The target is a tail assembly chaperone from a viral metagenome, or possibly one domain of it. The site is a helical surface that mixes hydrophobic side chains with charged ones, and the binder is a nanobody.

Target sequence: MPRLTIDLEKSLYPPIEVEIDGKIFVLKKVTQKMLKKIGQLDEEIPKGNLEAAWERLEVLFGPHKIFSNLDIFQVGQIIGFVIKSIMTTDKEEKKASRPEEKKSLS

Starting nanobody: QVQLVESGGGLVQAGGSLRLSCAASRSILSSHNVGWYRQAPGKQRELVADIRAFLGIKYADSVKGRFTIARDNAKNTAYLQMNSLKPEDTAVYYCNAREFGFPGLGLWGQGTQVTVSS

A model of the two together, with the target as the first chain:
């Protein structure tokens, strides 16, 4: 009898890694809940809730004291890198074209 | 210098359609959230439609079902298809692109006028 087994701790391959001052933070899984929270926090930043900028890191990697040493532009760089990395494997882009066709166009 | 250039505006009768284009001068739309805003005389600039990473598409209530936003990352262009136009849609329409991670820092085009006559 066929059985599909899902490991809730692993789905992103390769994992996305961010190095901050010699420490490596690893994102192995991205859930819909995490992405929804990131989007909500992004809406708060232009309203003046600047703490939401750093809170995005905690959504992705959990709390860590080193994050308070980052300025808002460094936080933006990290979040932008993570989002772009996820988007390059995003099913919506793959639905628009095949991987081999995109490779031949790049 | 990245530039956004809107086109496709003009004069149209109520009930008509227009398709706006927003062309980026560089290959940036795969790393940016993209939206359309509008500003009527004497009013504040308001969101019309926005394509956001992972949150999907957001439309202003006043345009839902009539307007459709799309993007073509290969052509570095975003589009706004506007159907069933009403006089209250008359405004200057602006394209806006915001790099992932920097939601408060956006690139703006110079705008394209849309005028809907009754």
């Amino acid at each position: 009898m066929p059985r599909l087994t899902i490991d809730l701790e692993k789905s992103l391959y390769p994992p996305i890694e961010v190095e901050i001052d010699g420490k490596i933070f690893v994102l192995k899984k991205v859930t819909q809940k995490m992405l929804k929270k990131i989007g909500q926090l992004d809406e708060e930043i232009p309203k003046g809730n600047l703490e939401a900028a750093w809170e995005r890191l905690e959504v992705l990697f959990g709390p860590h004291k080193i994050f308070s040493n980052l300025d808002i532009f460094q936080v933006g760089q990290i979040i932008g890198f993570v989002i772009k990395s996820i988007m390059t494997t995003d099913k919506e882009e793959k639905k628009a074209s095949r991987p081999e066709e995109k490779k031949s166009l790049s | 210098q990245v530039q956004l250039v809107e086109s496709g505006g003009g004069l149209v009768q109520a009930g008509g359609s227009l398709r706006l284009s927003c062309a980026a001068s560089r290959s940036i739309l795969s790393s940016h959230n993209v939206g359309w805003y509008r500003q009527a005389p004497g009013k504040q600039r308001e969101l019309v439609a926005d394509i956001r990473a992972f949150l999907g598409i957001k439309y202003a209530d006043s345009v839902k079902g009539r307007f459709t936003i799309a993007r073509d990352n290969a052509k570095n262009t975003a589009y706004l298809q506007m159907n069933s136009l009403k006089p209250e849609d008359t405004a200057v329409y602006y394209c806006n692109a915001r790099e992932f991670g920097f939601p408060g820092l956006g690139l703006w085009g110079q705008g394209t006028q849309v005028t809907v006559s009754s």

Every structure and binding change here is computed, with nothing measured at the bench. Residues are numbered sequentially along each chain, without an antibody scheme. Each mutant is built on and compared with the template, the best design so far.

## Positions 31, 55 and 101

Would changing the binder's serine 31 to alanine, leucine 55 to phenylalanine and glycine 101 to glutamate be a step backward? Yes, predicted binding worsens sharply.

In the template, Ser31 in CDR1 rests on target Lys84, Leu55 in CDR2 meets target Lys36 and Gly39, and the backbone of Gly101 in CDR3 hydrogen-bonds to target Arg56. The mutant has no reliable placement. Added bulk may crowd the interface, but no single replacement can be blamed.

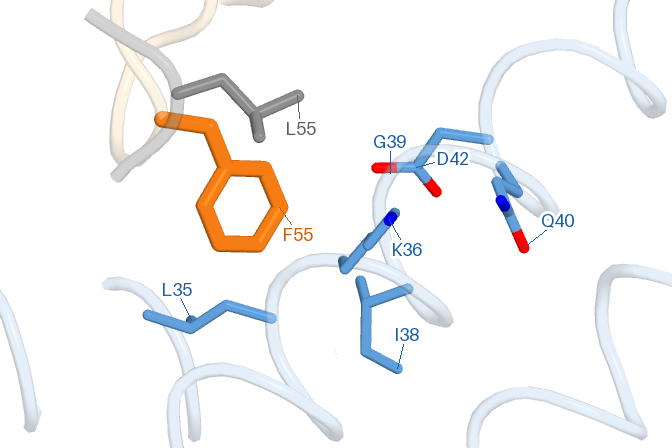
Leucine 55 to phenylalanine near target Lys36 and Gly39, with the old side chain gray, the new one orange and target residues blue. In every panel, a dashed line is a polar contact in that particular model; the text goes by what most predictions agree on, which may be fewer bonds.

## Positions 53 and 100

With alanine 53 to leucine in CDR2 and phenylalanine 100 to tyrosine in CDR3, is the mutant predicted to bind more weakly or more strongly? Much more weakly, according to the model.

Phe100 lies against target Ile83 and Met87, which Ala53 only grazes. Enlarging both may overfill their shared space, though the mutant's position is too uncertain to tell.

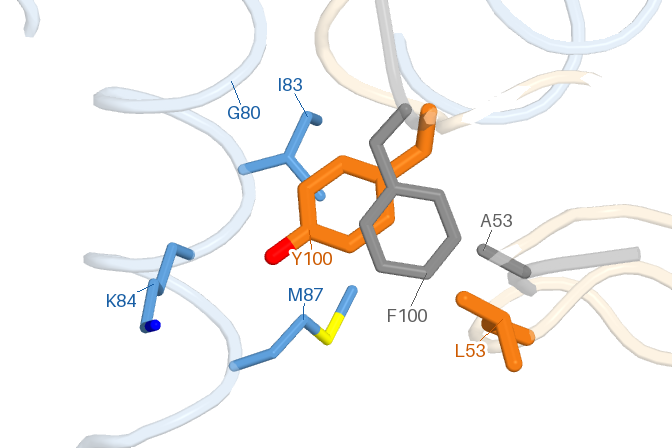
Phenylalanine 100 to tyrosine and alanine 53 to leucine, with target Ile83 and Met87.

## Positions 55 and 102

Do leucine 55 to threonine and phenylalanine 102 to histidine cost us anything? Yes, a great deal of predicted binding is lost.

Leu55 covers target Lys36 and Gly39, while Phe102 in CDR3 covers target Phe73, Gly76 and Gln77. Both replacements are smaller and more polar, which may explain why no convincing complex forms.

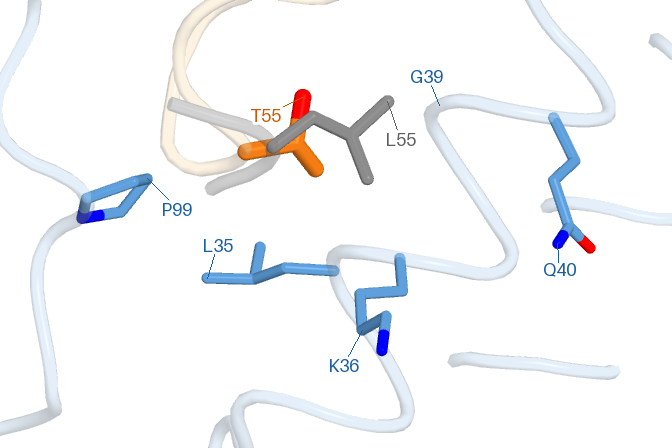
Leucine 55 to threonine beside target Leu35, Lys36 and Gly39.

## Positions 100, 101 and 102

Can phenylalanine 100 to leucine, glycine 101 to glutamine and phenylalanine 102 to aspartate be regarded as beneficial? No, they are predicted to be highly detrimental.

The mutant cannot be placed with confidence. It loses two rings that lay on the target and the flexible glycine between them, and any of these could matter.

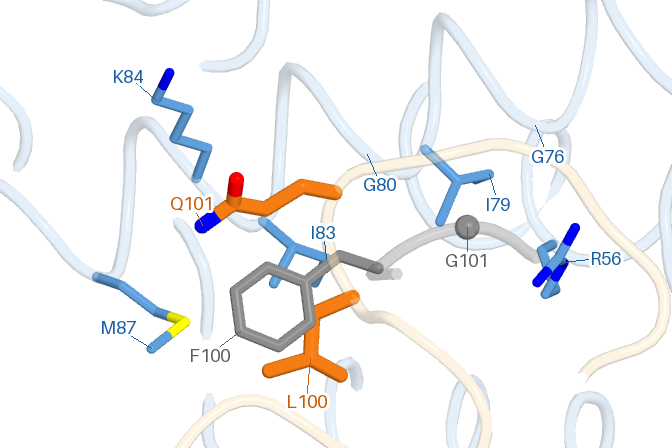
Phenylalanine 100 to leucine and glycine 101 to glutamine, with target Arg56, Ile83 and Met87.

## Position 104

Is glycine 104 to phenylalanine, in CDR3, better, worse or the same for binding? Better, by prediction.

Gly104 only brushes target Pro46, whereas the new ring settles against target Ile45, Ile72 and Phe73. Burying this hydrophobic patch probably supplies the gain. The mutant becomes the template.

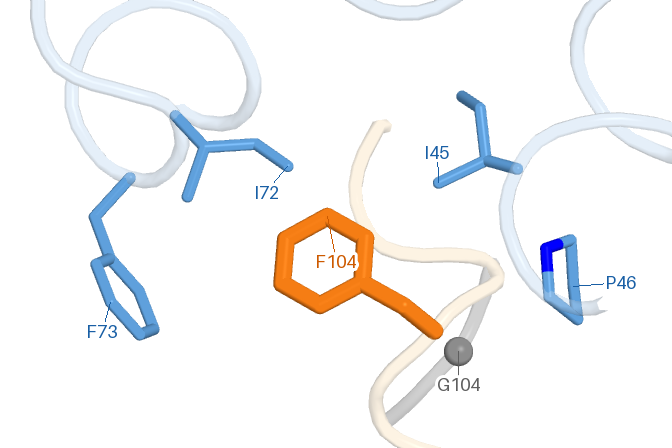
Glycine 104 to phenylalanine among target Ile45, Pro46, Ile72 and Phe73.

## Glutamine at 102

Is binding impaired by phenylalanine 102 to glutamine? Yes, severely, in the model.

Gln102 still touches target Gly76 and hydrogen-bonds to the backbone of target Phe73, but it gives up the ring's packing against Phe73 and Gln77. One hydrogen bond seems poor payment for that broad contact.

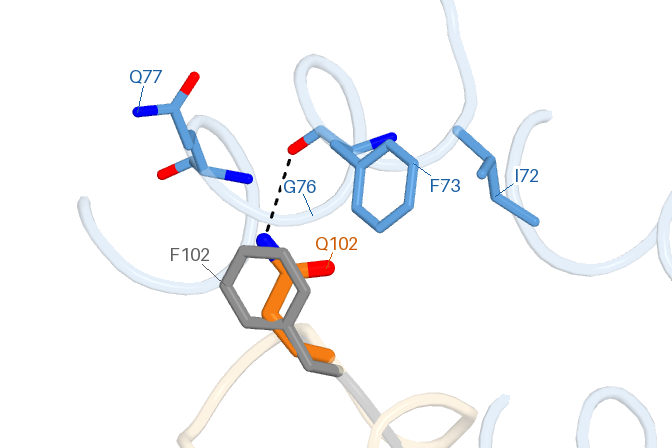
Phenylalanine 102 to glutamine beside target Phe73, Gly76 and Gln77.

## Valine at 102

Would phenylalanine 102 to valine set the binder back? Yes, predicted binding falls a long way.

No dependable binding arrangement emerges. Valine is hydrophobic but short, so spanning target Phe73, Gly76 and Gln77 apparently also takes reach or a flat face.

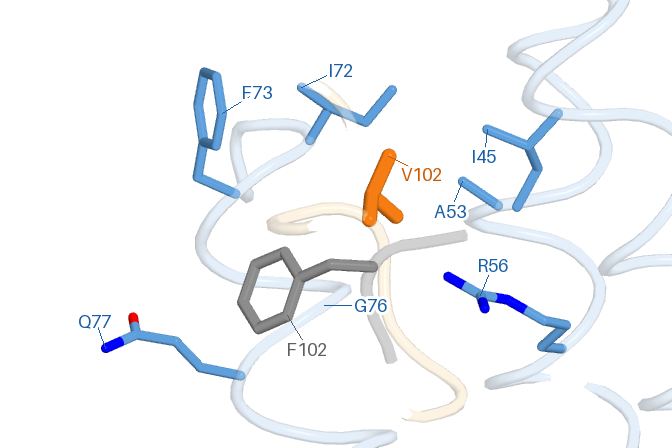
Phenylalanine 102 to valine, with target Phe73, Gly76 and Gln77.

## Positions 54 and 101

Would a mutant with phenylalanine 54 to isoleucine and glycine 101 to asparagine be expected to bind more weakly or more strongly? Far more weakly, by prediction.

Phe54 in CDR2 nestles among target Leu35, Ile83, Ile86 and Met87. Isoleucine may fill that space poorly, or asparagine may disturb the backbone bond to target Arg56. The mutant's placement is too doubtful to say which.

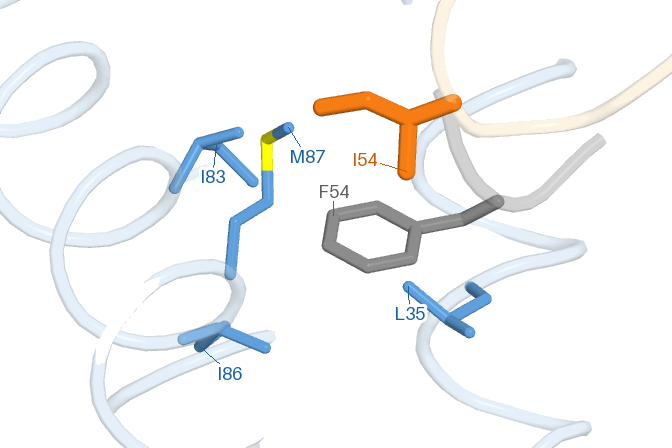
Phenylalanine 54 to isoleucine among target Leu35, Ile83, Ile86 and Met87.

## Position 99

Does glutamate 99 to tryptophan, in CDR3, cost any binding? Yes, the computed loss is large.

Glu99 scarcely reaches target Lys84, while Trp99 lies on target Gly76, Gln77 and Gly80. The binder shifts: Phe54 and Leu55 gain contacts, but Phe102 loses target Gly76 and Gln77, and Phe104 loses target Ile72. The tryptophan seems to compete for surface that Phe102 already uses well.

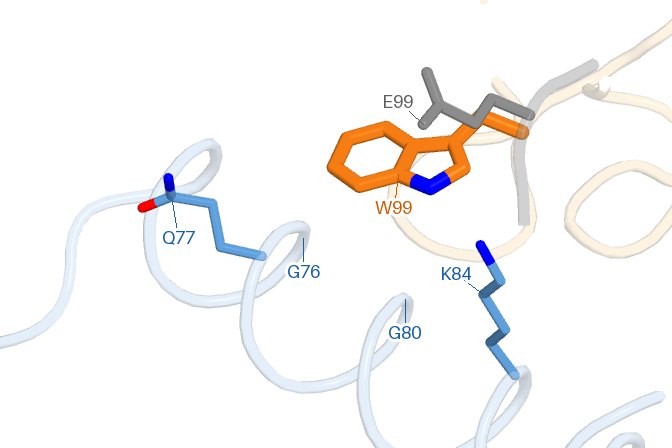
Glutamate 99 to tryptophan near target Gly76, Gln77, Gly80 and Lys84.

## Positions 52 and 100

Are arginine 52 to tyrosine, in CDR2, and phenylalanine 100 to tyrosine beneficial? Yes, together they are predicted to help.

Arg52 has a salt bridge to target Glu43. Tyr52 instead lies over target Gly39 and Asp42 and hydrogen-bonds to Asp42, plausibly because a glycine leaves room for a ring on the helix. Tyr100 keeps target Ile83 and trades Met87 for Lys84. Meanwhile, Phe54 leaves target Ile86 and Leu55 leaves target Gly39.

Credit cannot be divided, but the earlier loss with Tyr100 now looks tied to its partner, Leu53. This mutant becomes the template.

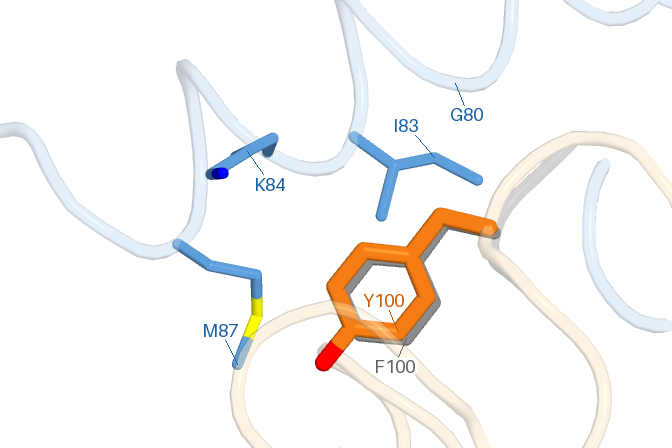
Phenylalanine 100 to tyrosine beside target Ile83, Lys84 and Met87.

## Positions 52, 101 and 102

Is a mutant with tyrosine 52 to histidine, glycine 101 to tyrosine and phenylalanine 102 to histidine better, worse or the same? Much worse, by prediction.

It finds no trustworthy fit. Histidines may cover target Asp42 and Phe73 less well than the larger rings, and tyrosine may crowd the glycine's spot.

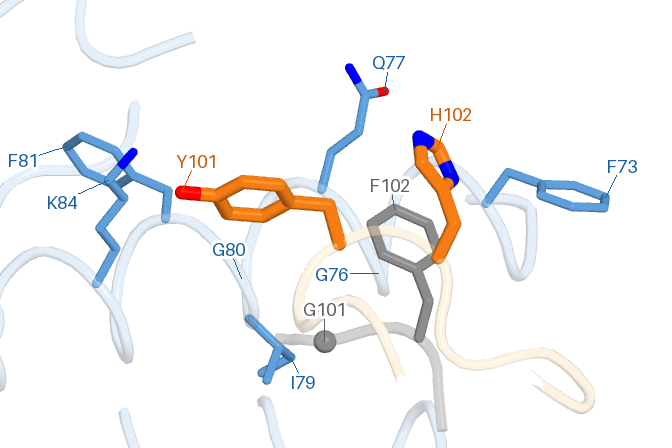
Glycine 101 to tyrosine and phenylalanine 102 to histidine, laid onto the template's pose near target Phe73, Gly76 and Gly80.

## Positions 54 and 100

Is binding impaired by phenylalanine 54 to serine with tyrosine 100 to lysine? Yes, it is predicted to suffer badly.

Both rings around target Ile83 disappear, and the mutant's position becomes uncertain. Serine offers little hydrophobic surface, and lysine could be repelled by target Lys84.

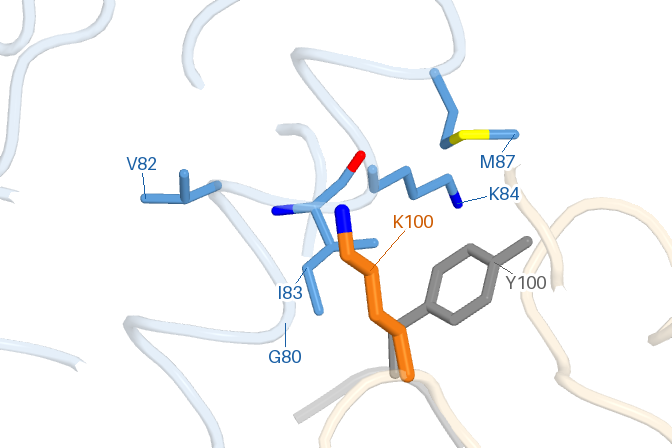
Tyrosine 100 to lysine, laid onto the template's pose near target Ile83 and Lys84.

## Positions 104 and 105

Would phenylalanine 104 to glycine with leucine 105 to isoleucine, both in CDR3, be a step backward? Yes, predicted binding worsens.

Gly104 leaves target Ile45, Ile72 and Phe73 for a faint touch on Pro46, and Ile105 lacks the leucine's steady contact with Phe73. This mirrors the earlier gain from Phe104, though both replacements may contribute.

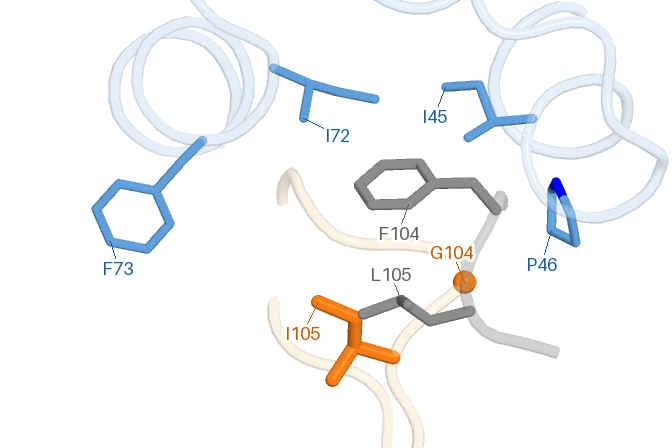
Phenylalanine 104 to glycine and leucine 105 to isoleucine, with target Ile45, Ile72 and Phe73.

## Positions 31 and 100

Would serine 31 to glycine with tyrosine 100 to serine weaken predicted binding or strengthen it? Weaken it greatly, the model says.

The mutant has no credible placement. Ser31 makes no lasting contact in this template, so the likelier cause is losing the ring on target Ile83 and Lys84.

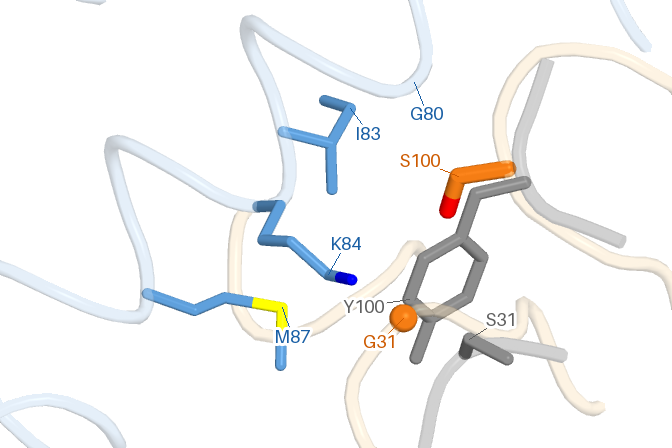
Tyrosine 100 to serine and serine 31 to glycine, with target Ile83 and Lys84.

## Serine at 102

Does phenylalanine 102 to serine cost us anything? Yes, predicted binding drops steeply.

Of the ring's three target partners, serine only skims Gly76. The binder's Pro103 also loses target Pro46, suggesting that Phe102 helps seat its neighbor.

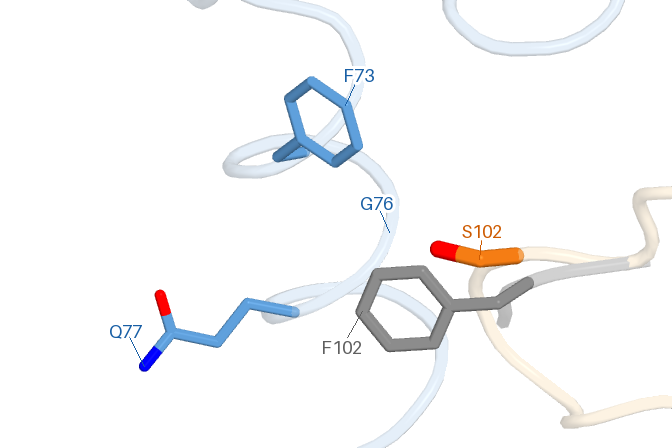
Phenylalanine 102 to serine near target Phe73, Gly76 and Gln77.

## Positions 102 and 103

Can phenylalanine 102 to glutamate with proline 103 to leucine be counted as beneficial? No, the pair is computed to be very harmful.

The mutant yields no clear complex. A charge replaces the ring on target Phe73, and CDR3 loses a proline that fits against target Asp42, Ile45 and Pro46 and probably stiffens the loop.

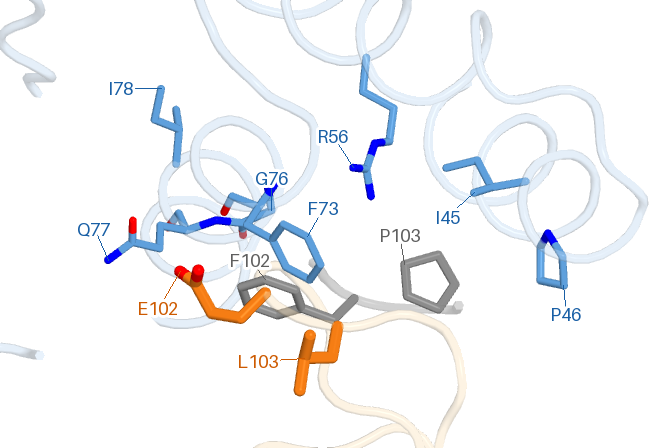
Proline 103 to leucine and phenylalanine 102 to glutamate, laid onto the template's pose near target Ile45, Pro46 and Phe73.

## Positions 54 and 105

Is phenylalanine 54 to lysine with leucine 105 to glutamine better, worse or the same? Far worse, in the model.

Lys54 keeps target Met87 and forms a salt bridge with target Asp90, but abandons Leu35, Ile38 and Ile83. Gln105 lets go of target Phe73, and Tyr100 and Pro103 each lose a partner. Despite new contacts from the binder's Tyr52 and Lys58, the salt bridge apparently cannot offset so much lost packing.

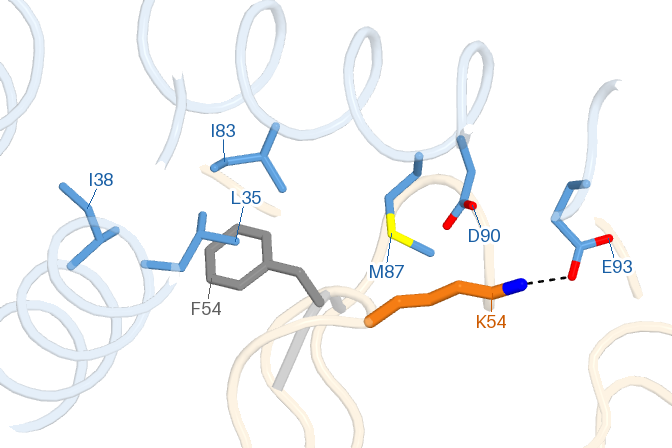
Phenylalanine 54 to lysine, with target Leu35, Ile38, Ile83, Met87 and Asp90.

## Positions 30, 59 and 106

Is binding impaired by serine 30 to proline in CDR1, tyrosine 59 to arginine in CDR2 and glycine 106 to serine in CDR3? Not at all; it is predicted to improve.

None of these positions touches the target consistently, before or after, so contacts do not explain the gain. All three replacements are kept.

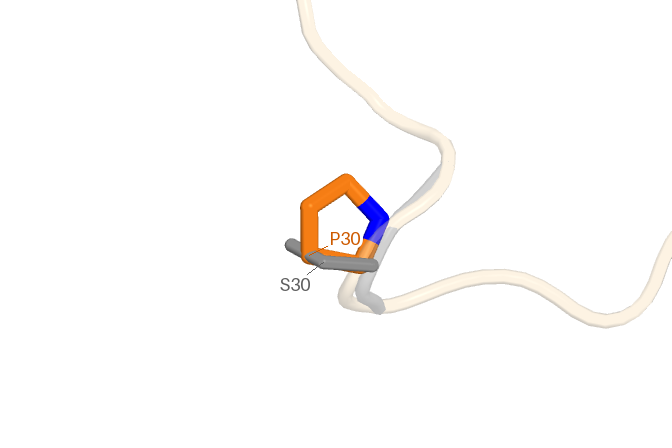
Serine 30 to proline, with no target residue close enough to draw.

## The resulting nanobody

That mutant is the best design overall, with a confidently modelled interface and far better predicted binding than the start. It carries Pro30, Tyr52, Arg59, Tyr100, Phe104 and Ser106.

Final nanobody: QVQLVESGGGLVQAGGSLRLSCAASRSILPSHNVGWYRQAPGKQRELVADIYAFLGIKRADSVKGRFTIARDNAKNTAYLQMNSLKPEDTAVYYCNAREYGFPFLSLWGQGTQVTVSS

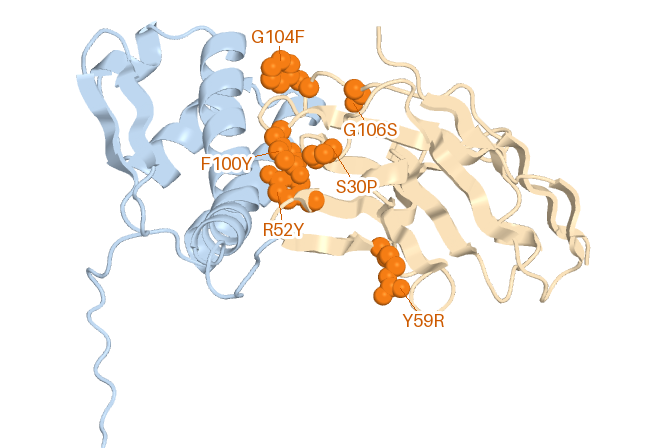
The whole final complex, with the target pale blue, the binder pale orange and side chains that differ from the start as orange spheres.

## What this target wants

The predictions favor aromatic rings from CDR2 and CDR3 spread across the helices. The best-supported choices, each tested alone, are Phe102 on target Phe73, Gly76 and Gln77, and Phe104 on target Ile45, Ile72 and Phe73.

Evidence from combined replacements favors Phe54 among target Leu35, Ile38, Ile83 and Met87, Tyr100 on target Ile83 and Lys84, and Tyr52 hydrogen-bonded to target Asp42. It also supports keeping Ala53 small, Leu55 and Leu105 as leucines, Gly101 for its backbone bond to target Arg56, and Pro103. The final model adds salt bridges from the binder's Lys58 to target Glu43 and from its Glu99 to target Lys84.

The predictions argue against tryptophan at 99, side chains at 101, and trading the rings at 54, 100 or 102 for small, aliphatic or charged residues. At 54 and 102, even mutants that gain a salt bridge or hydrogen bond are expected to bind much worse.